Q: The target is an Hpt domain-containing protein from Victivallis vadensis: MKSAILDHLRENFEITGDNAVMVLDTYCQTLERHVRELGAAINDEDILKIRAVTHSMMGCSSNVGAISILKRAGEINQAAHRRDLSAARRSYALLCEEVRNLD

The starting antibody Fv, numbered sequentially along each chain, is: VH: QVQLVESGGGLIQPGGSLRLSCAVSGFGGEIRAMTWVRQAPGKGLEWVSVIKKSGSTGYADSVVGRFTISRDNSKNTLYLQMNSLRAEDTAVYYCASSPPGSPGSYFLAYWGQGTLVTVSS VL: DIQMTQSPSTLSASVGDRVTITCRASQSIEDLLAWYQQKPGKAPKLLIYDASKLQSGVPSRFSGSGSGTEFTLTISSLQPDDFATYYCQQTYESSRITFGQGTKVDIK

Structure prediction before any mutation:
């Protein structure tokens, strides 16, 4: 995933070298925070918070070309709109697996 | 089958402290979200504080910085630590909770009987 | 904060009357509204959740309707047991709960 993000930054924004590494590092830190916040919100059954966090994740992930994270955040967002916490939990588990495999 | 029982109310002088307790029984597992609601004599319901499963909390502006909600899961007990009490904190204090499995809907299906806190010189 | 405004503040009605109480939210809360009944010296009792869902054990003369910003509680035929104060609550914001100011129903 990280190499695909670096390719996206180079191909679409002409961001390379130290600047690309800084963007990637900032994204990963933000993603870790969002994943923690999302887990807490799902545990709390806090539909409004789930919607807000996943919306932010989709924006950040779209900007850096993190397509698999974008997909999972979108699934969780749609599940929250339906108030379907079982679907949100399943997609959250897949999201956590993908985040562990970033490297 | 779910029961909530408040205790710890009483008469206190302004500036004093009290700790309210809410004993919880009859849940088949987890306490979902626990809430304190108060009612001053002759007045309406006022939300005070909430604690959720994650430990996330919320406070009304009138009590933030003075009141602390907490929970001891080993004792199935909710607490409200009230410091720097004022006359306007005089009220019956209720604990209340939402039923499990009601996603995104924080209605209060279970209520305790209330405990009276009087703050007077 | 989401402001909840009830009307009327008080009303008088006779046994058998149809009673309607309104609750307005300062922003859309979808259908996430609850209604409570409170009698003097007692804790509030849940009547309606999710705007229109009747809580178990609540008489069928109670009903709720509405979505978005405007909601109603209706008692189709008022009984002596229905003399009470009624509150609405938005259940939309889990971290900043708000209630309406209450509606007292007195029997004429």
């Amino acid at each position: 995933m990280k190499s695909a993000i670096l390719d996206h930054l180079r191909e679409n924004f002409e961001i390379t070298g130290d600047n690309a590494v800084m963007v990637l590092d900032t994204y990963c830190q933000t993603l870790e925070r969002h994943v923690r916040e999302l887990g807490a919100a799902i545990n709390d059954e806090d539909i409004l918070k789930i919607r807000a966090v996943t919306h932010s994740m989709m924006g950040c992930s779209s900007n850096v070309g993190a397509i698999s994270i974008l997909k999972r955040a979108g699934e969780i967002n749609q599940a929250a709109h339906r108030r379907d916490l079982s679907a949100a939990r399943r997609s959250y588990a897949l999201l956590c697996e993908e985040v562990r495999n970033l490297d | 089958q779910v029961q909530l029982v408040e205790s710890g109310g009483g008469l206190i002088q302004p500036g004093g402290s009290l700790r309210l307790s809410c004993a919880v029984s009859g849940f088949g597992g987890e306490i979902r979200a626990m809430t304190w609601v108060r009612q001053a004599p002759g007045k309406g319901l006022e939300w005070v504080s909430v604690i959720k499963k994650s430990g996330s909390t919320g406070y009304a502006d009138s009590v933030v910085g003075r009141f602390t909600i907490s929970r001891d899961n080993s004792k199935n007990t909710l607490y409200l630590q009230m410091n720097s009490l004022r006359a306007e904190d005089t009220a019956v204090y209720y604990c209340a909770s939402s039923p499990p499995g009601s996603p995104g809907s924080y209605f209060l299906a279970y209520w305790g009987q209330g405990t009276l806190v009087t703050v007077s010189s | 904060d989401i402001q909840m405004t009830q009307s009327p503040s008080t009303l008088s009605a006779s046994v058998g009357d149809r009673v309607t109480i309104t609750c307005r939210a300062s922003q859309s809360i979808e259908d996430l509204l609850a209604w409570y009944q409170q009698k003097p010296g007692k804790a509030p009792k849940l009547l309606i959740y999710d705007a229109s869902k009747l809580q178990s054990g609540v008489p069928s003369r109670f009903s709720g309707s509405g979505s978005g910003t405007e909601f109603t509680l209706t008692i189709s035929s008022l009984q002596p047991d229905d003399f009470a104060t009624y509150y609405c609550q938005q259940t939309y914001e889990s971290s900043r709960i708000t209630f309406g100011q209450g509606t007292k129903v007195d029997i004429k």

A: All structures and binding outcomes here are model predictions, and experiments might show otherwise.

Q: The first step is VH G104S/VL E30S. VH Gly104 makes a backbone-to-backbone hydrogen bond with target Glu45, and VL Glu30 a salt bridge with target Arg51. What happens?

A: Predicted affinity decreases. Both serines only graze the target, and VH Arg32 loses its salt bridge to target Glu45. Losing glycine's flexibility or glutamate's charge could be responsible.

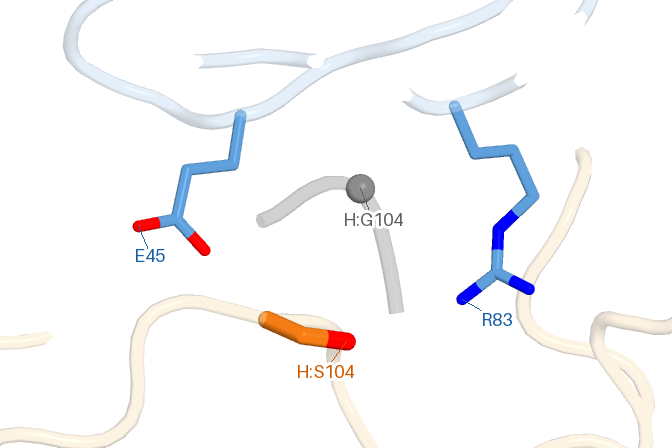
VH G104S near target Glu45 and Arg83, with the old binder laid onto the new pose (old side chain gray, new orange, target blue). These views use one predicted model apiece and draw its polar contacts as dashes; the text follows the consensus of the predictions, so the two can differ.

Q: What about VH K53S/Y106R? Lys53 rests against target Asn43, and both old residues hydrogen-bond with target Asp44.

A: This variant is far less likely to bind, by the model. No reliable complex emerges, perhaps because two supports around Asp44 change at once.

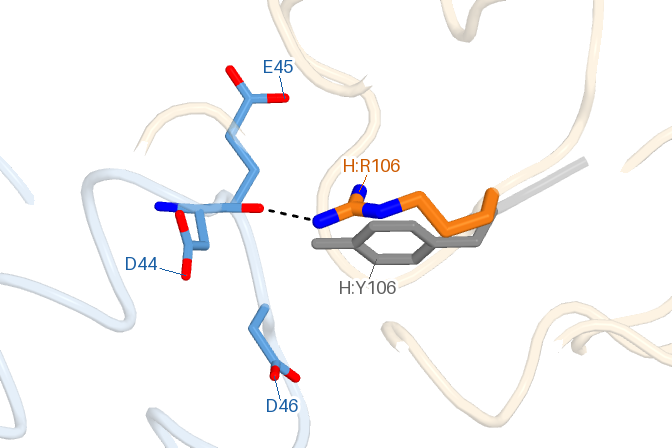
VH Y106R with target Asp44, Glu45 and Asp46.

Q: And VL E30D, which shortens the side chain paired with target Arg51?

A: Predicted affinity is essentially unchanged, and Glu30 stays. Aspartate makes no lasting contact, so the salt bridge seems dispensable, at least while the negative charge remains.

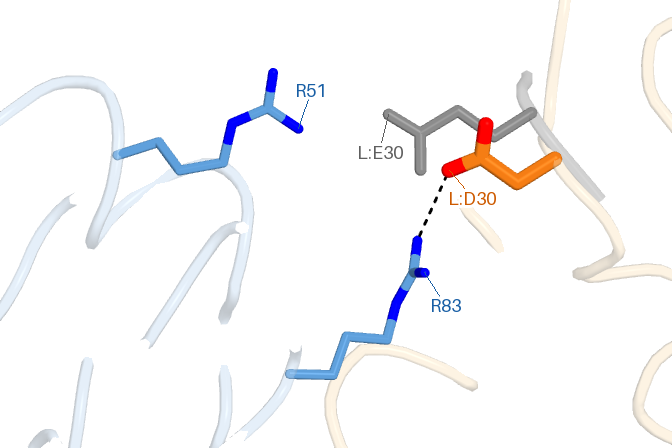
VL E30D with target Arg51 and Arg83.

Q: VH S102E/VL E30T changes that same glutamate, along with a serine that brushes target Glu45. How does it fare?

A: It is predicted to bind more weakly. Both new residues make only marginal contact, and VH Gly104 loses its bond to target Glu45. Removing an acid near the target's arginines may hurt, but the replacements cannot be separated.

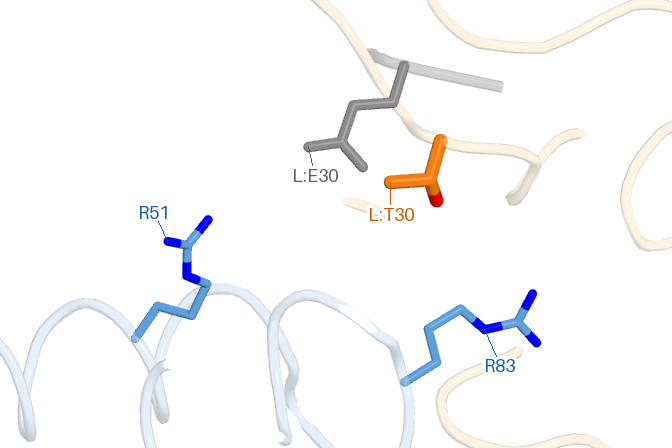
VL E30T with target Arg51 and Arg83.

Q: Next is VH K52F/F107P. Lys52 lies against target Asp44 and forms a salt bridge with target Asp46, while Phe107 has no regular contact.

A: The pair underperforms badly in silico, with no dependable binding arrangement. Phenylalanine cannot supply lysine's charge to this acidic loop, and proline may also distort CDR-H3.

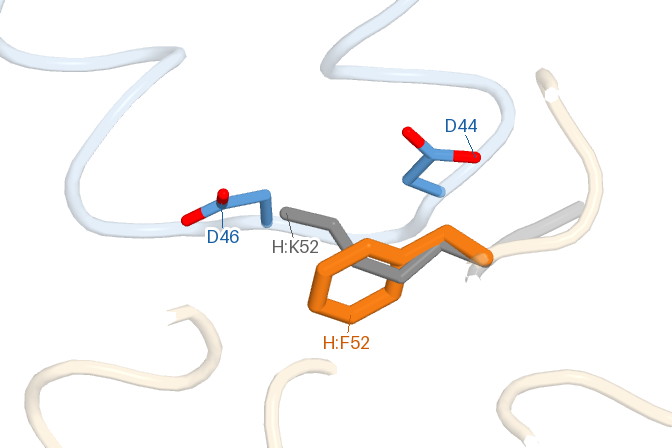
VH K52F with target Asp44 and Asp46.

Q: What does VH Y106N do alone, given the tyrosine's hydrogen bond to the backbone of target Asp44?

A: The design is predicted to bind much worse, and the model cannot place it with confidence. Asparagine can form hydrogen bonds, but probably lacks the ring's reach and bulk.

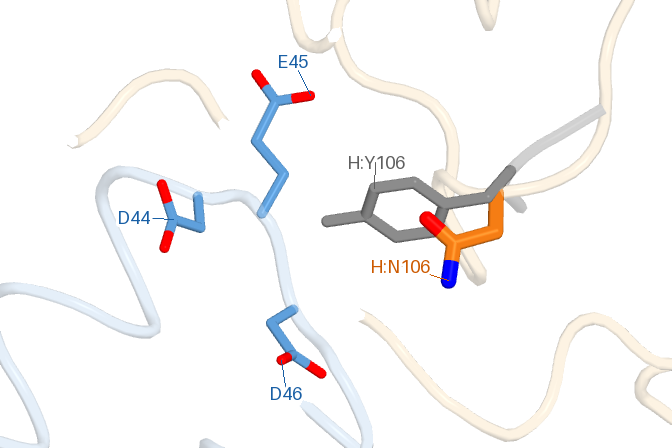
VH Y106N with target Asp44, Glu45 and Asp46.

Q: Then VH Y106S, keeping a hydroxyl at the position that bonds to target Asp44?

A: Predicted affinity falls. Serine makes no stable contact, VH Arg32 loses its salt bridge, and VH Ser54 no longer packs against target Ala40. The ring may help support neighbouring contacts.

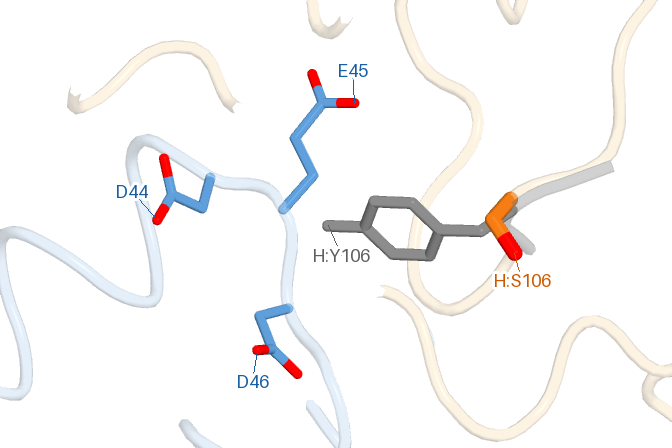
VH Y106S with target Asp44, Glu45 and Asp46.

Q: How about VH Y106K/VL L32V, changing that tyrosine and a leucine lying against target Arg83?

A: By the model, binding becomes far less likely, and no trustworthy complex forms. A positive charge apparently cannot stand in for the ring, even beside acidic residues, although the shorter valine may contribute.

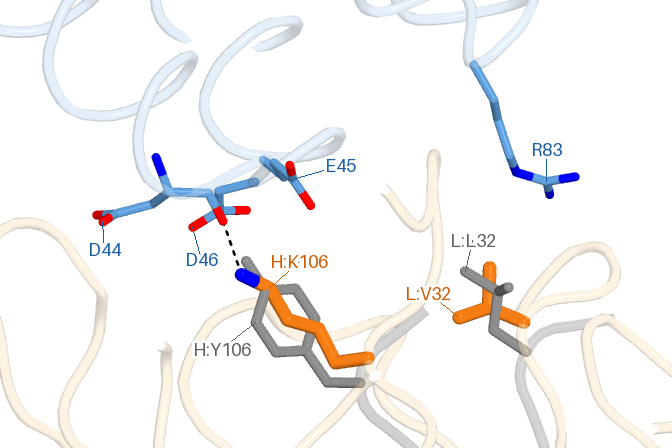
VH Y106K/VL L32V with target Asp44, Glu45, Asp46 and Arg83.

Q: In VH S54Q/P103A, the serine touches target Ala40 and bonds to target Asp44 through both backbone and side chain. The proline sits against target Leu85. What follows?

A: Predicted affinity drops sharply, leaving the placement uncertain. Glutamine may be too large for the serine's site, and alanine may loosen CDR-H3.

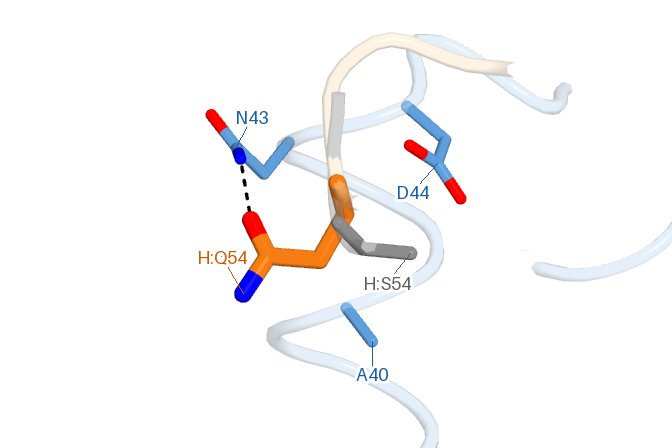
VH S54Q with target Ala40, Asn43 and Asp44.

Q: What about VH K53R/S102D? Lys53 contacts target Asn43 and Asp44, while Ser102 just grazes target Glu45.

A: It is predicted to bind more tightly and becomes the best design so far. Arg53 keeps the Asp44 bond and adds hydrogen bonds to Asn43's backbone and side chain. These plausibly outweigh like charges nearby (Arg53 by target Arg89, Asp102 by Glu45) and the lost contacts of VH Arg32, Pro103 and Gly104, though neither replacement is tested alone.

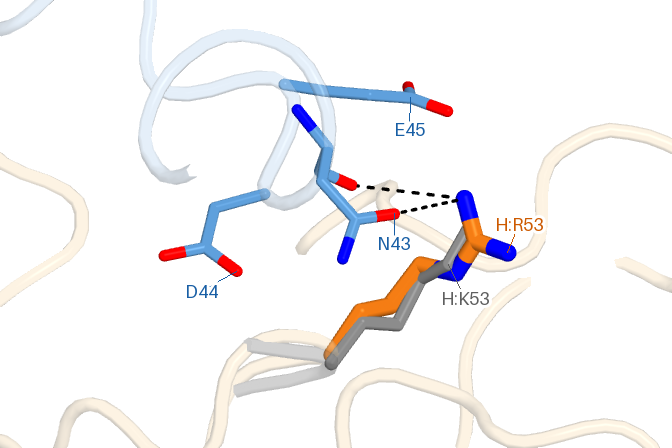
VH K53R with target Asn43, Asp44 and Glu45.

Q: On that design comes VH Y106S/VL E93D. The tyrosine bonds to target Asp44, and the glutamate lightly touches target Leu48.

A: This combination is predicted to bind much more weakly. VL Asp93 settles against Leu48, but VH Ser106 again has no lasting contact. Its earlier result makes the serine the likelier cause.

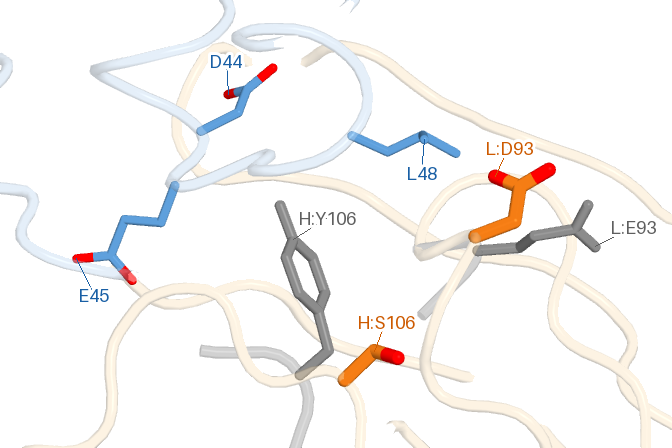
VH Y106S/VL E93D with target Asp44, Glu45 and Leu48.

Q: And VL E93D by itself, at that light contact with target Leu48?

A: It outperforms the best design so far in silico and is carried forward. The shorter side chain packs against Leu48, suggesting a closer fit. This also points to the loss of VH Tyr106 as the previous step's problem.

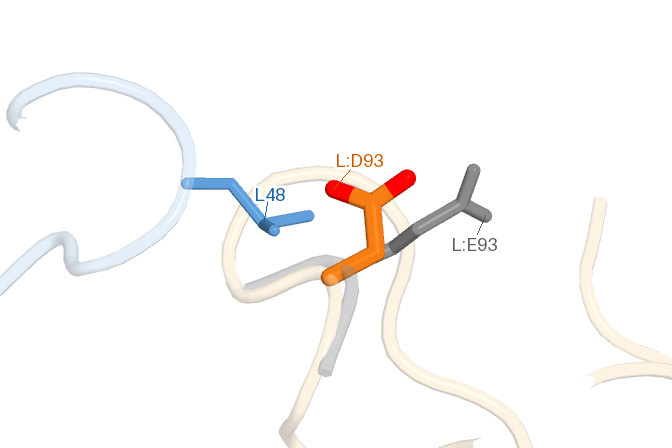
VL E93D with target Leu48.

Q: What comes of VH S54V/VL S94K? The VH serine contacts target Ala40 and Asp44, and the VL serine now only skims target Asp46.

A: The model rates it far less likely to bind and finds no convincing arrangement. Valine removes the hydroxyl that bonds to Asp44, a plausible cause, but the lysine could also be at fault.

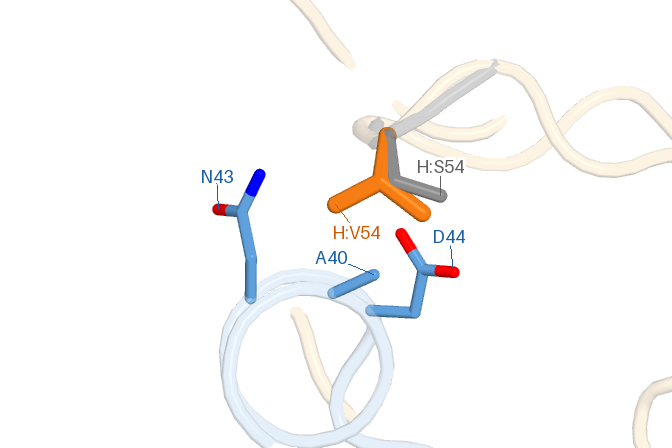
VH S54V near target Ala40, Asn43 and Asp44, with the variant laid onto the earlier design's pose.

Q: VH G101S/P103R changes two CDR-H3 residues that currently have no consistent target contact. What is the result?

A: Predicted affinity increases, making this the best design so far. The binder shifts, with Ser101 gaining a backbone hydrogen bond to target Glu45, Arg103 one to target Arg83, and VH Asp102 bonding and packing with target Leu85. The reseated loop seems to outweigh Asp102's nearness to target Asp84 and the loss of both VH Tyr106's hydrogen bond and VL Asp31's salt bridge to Arg83.

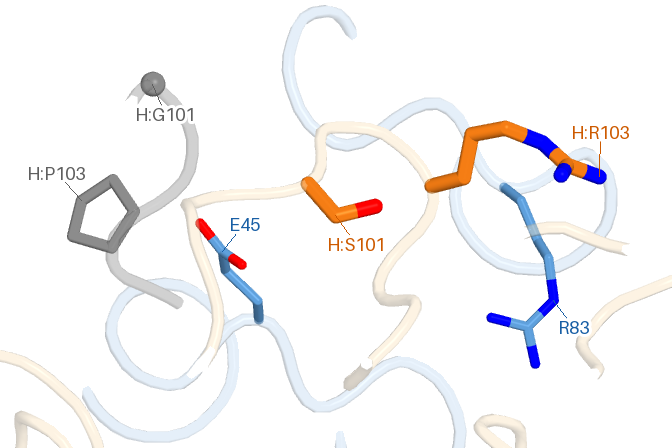
VH G101S/P103R near target Glu45 and Arg83, with the old binder laid onto the new pose.

Q: Then VH R53K/R103G, replacing the arginines that bond to target Asn43 and Arg83, respectively?

A: It is predicted to bind worse. Lys53 still touches Asn43 but loses its hydrogen bonds there, Gly103 makes only faint contact, and VH Asp102 stops packing on target Leu85. Salt bridges return at VH Arg32 and VL Asp31, apparently without compensating.

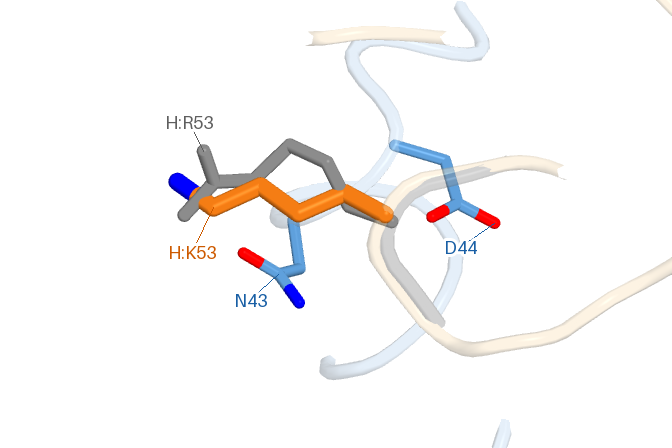
VH R53K with target Asn43 and Asp44.

Q: What about VH P99I/F107P, where neither old residue regularly touches the target?

A: It underperforms in silico. The new residues make no steady contact either, VH Tyr106 regains its bond, and VL Glu30 loses its bridge to target Arg51. Moving a proline may alter the loop's shape, but the contacts give no clear explanation.

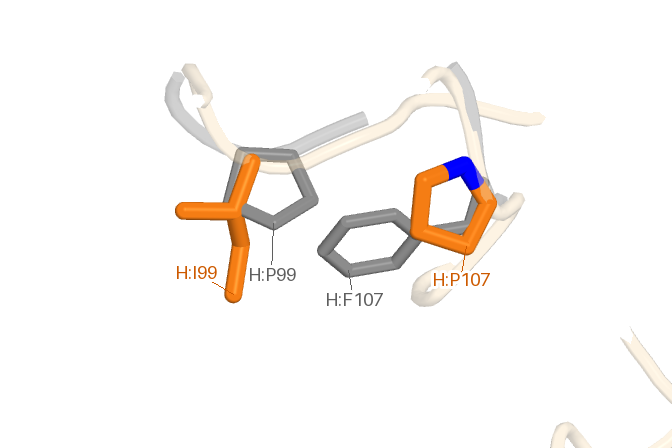
VH P99I/F107P, with no target residue close enough to be drawn.

Q: And VH R103I/VL D93Y? The arginine has its backbone bond with target Arg83, and the aspartate rests on target Leu48.

A: Predicted affinity decreases greatly. Ile103 packs against Arg83 without the hydrogen bond, Tyr93 still meets Leu48, and VH Tyr106's bond returns. The lost bond or the larger ring might matter, but these contacts hardly explain so large a drop.

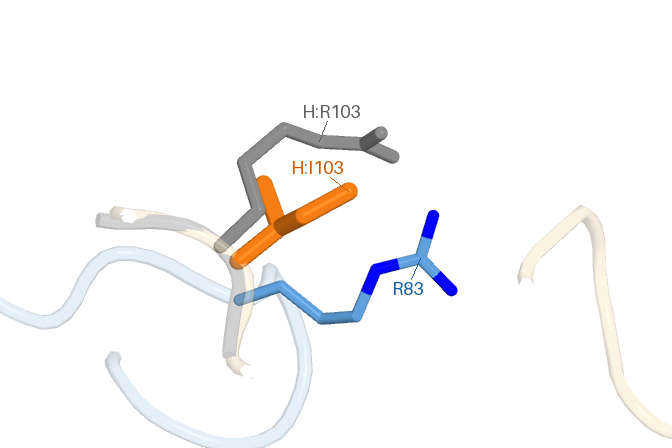
VH R103I with target Arg83.

Q: Which design is best overall?

A: The one carrying VH K53R/G101S/S102D/P103R and VL E93D. It is predicted to bind far better than the start, with a confidently modelled interface: VH: QVQLVESGGGLIQPGGSLRLSCAVSGFGGEIRAMTWVRQAPGKGLEWVSVIKRSGSTGYADSVVGRFTISRDNSKNTLYLQMNSLRAEDTAVYYCASSPPSDRGSYFLAYWGQGTLVTVSS VL: DIQMTQSPSTLSASVGDRVTITCRASQSIEDLLAWYQQKPGKAPKLLIYDASKLQSGVPSRFSGSGSGTEFTLTISSLQPDDFATYYCQQTYDSSRITFGQGTKVDIK

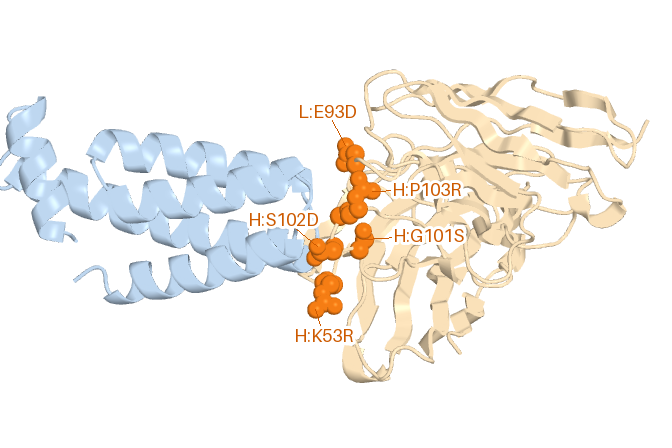
The whole final complex, with the target pale blue, the binder pale orange and side chains that differ from the start as orange spheres.

Q: What does this target want from a binder?

A: The predictions favor polar contacts around target Asn43 to Asp46: a positive VH Lys52 for Asp46, a long hydrogen-bonding VH Arg53 for Asn43, and a small, hydroxyl-bearing VH Ser54 for Asp44.

In CDR-H3, they favor Ser101 and Arg103, which make backbone bonds with target Glu45 and Arg83. Between them, the short, acidic Asp102 ends up bonded to target Leu85 and Ser86 and salt-bridged to target Arg89. On VL, acidic Glu30 pairs with target Arg51 and Arg83, while Leu32 and Tyr92 pack against Arg83, and Tyr92 and the compact Asp93 against target Leu48.

They argue against replacing VH Tyr106, although its hydrogen bond is absent from the final design and every replacement precedes the shift in binding position. Less firmly, since these changes come in pairs, they disfavor losing the charge at VH 52 or VL 30, enlarging VH 54 or VL 93, removing VH Arg103, and putting proline at VH 107.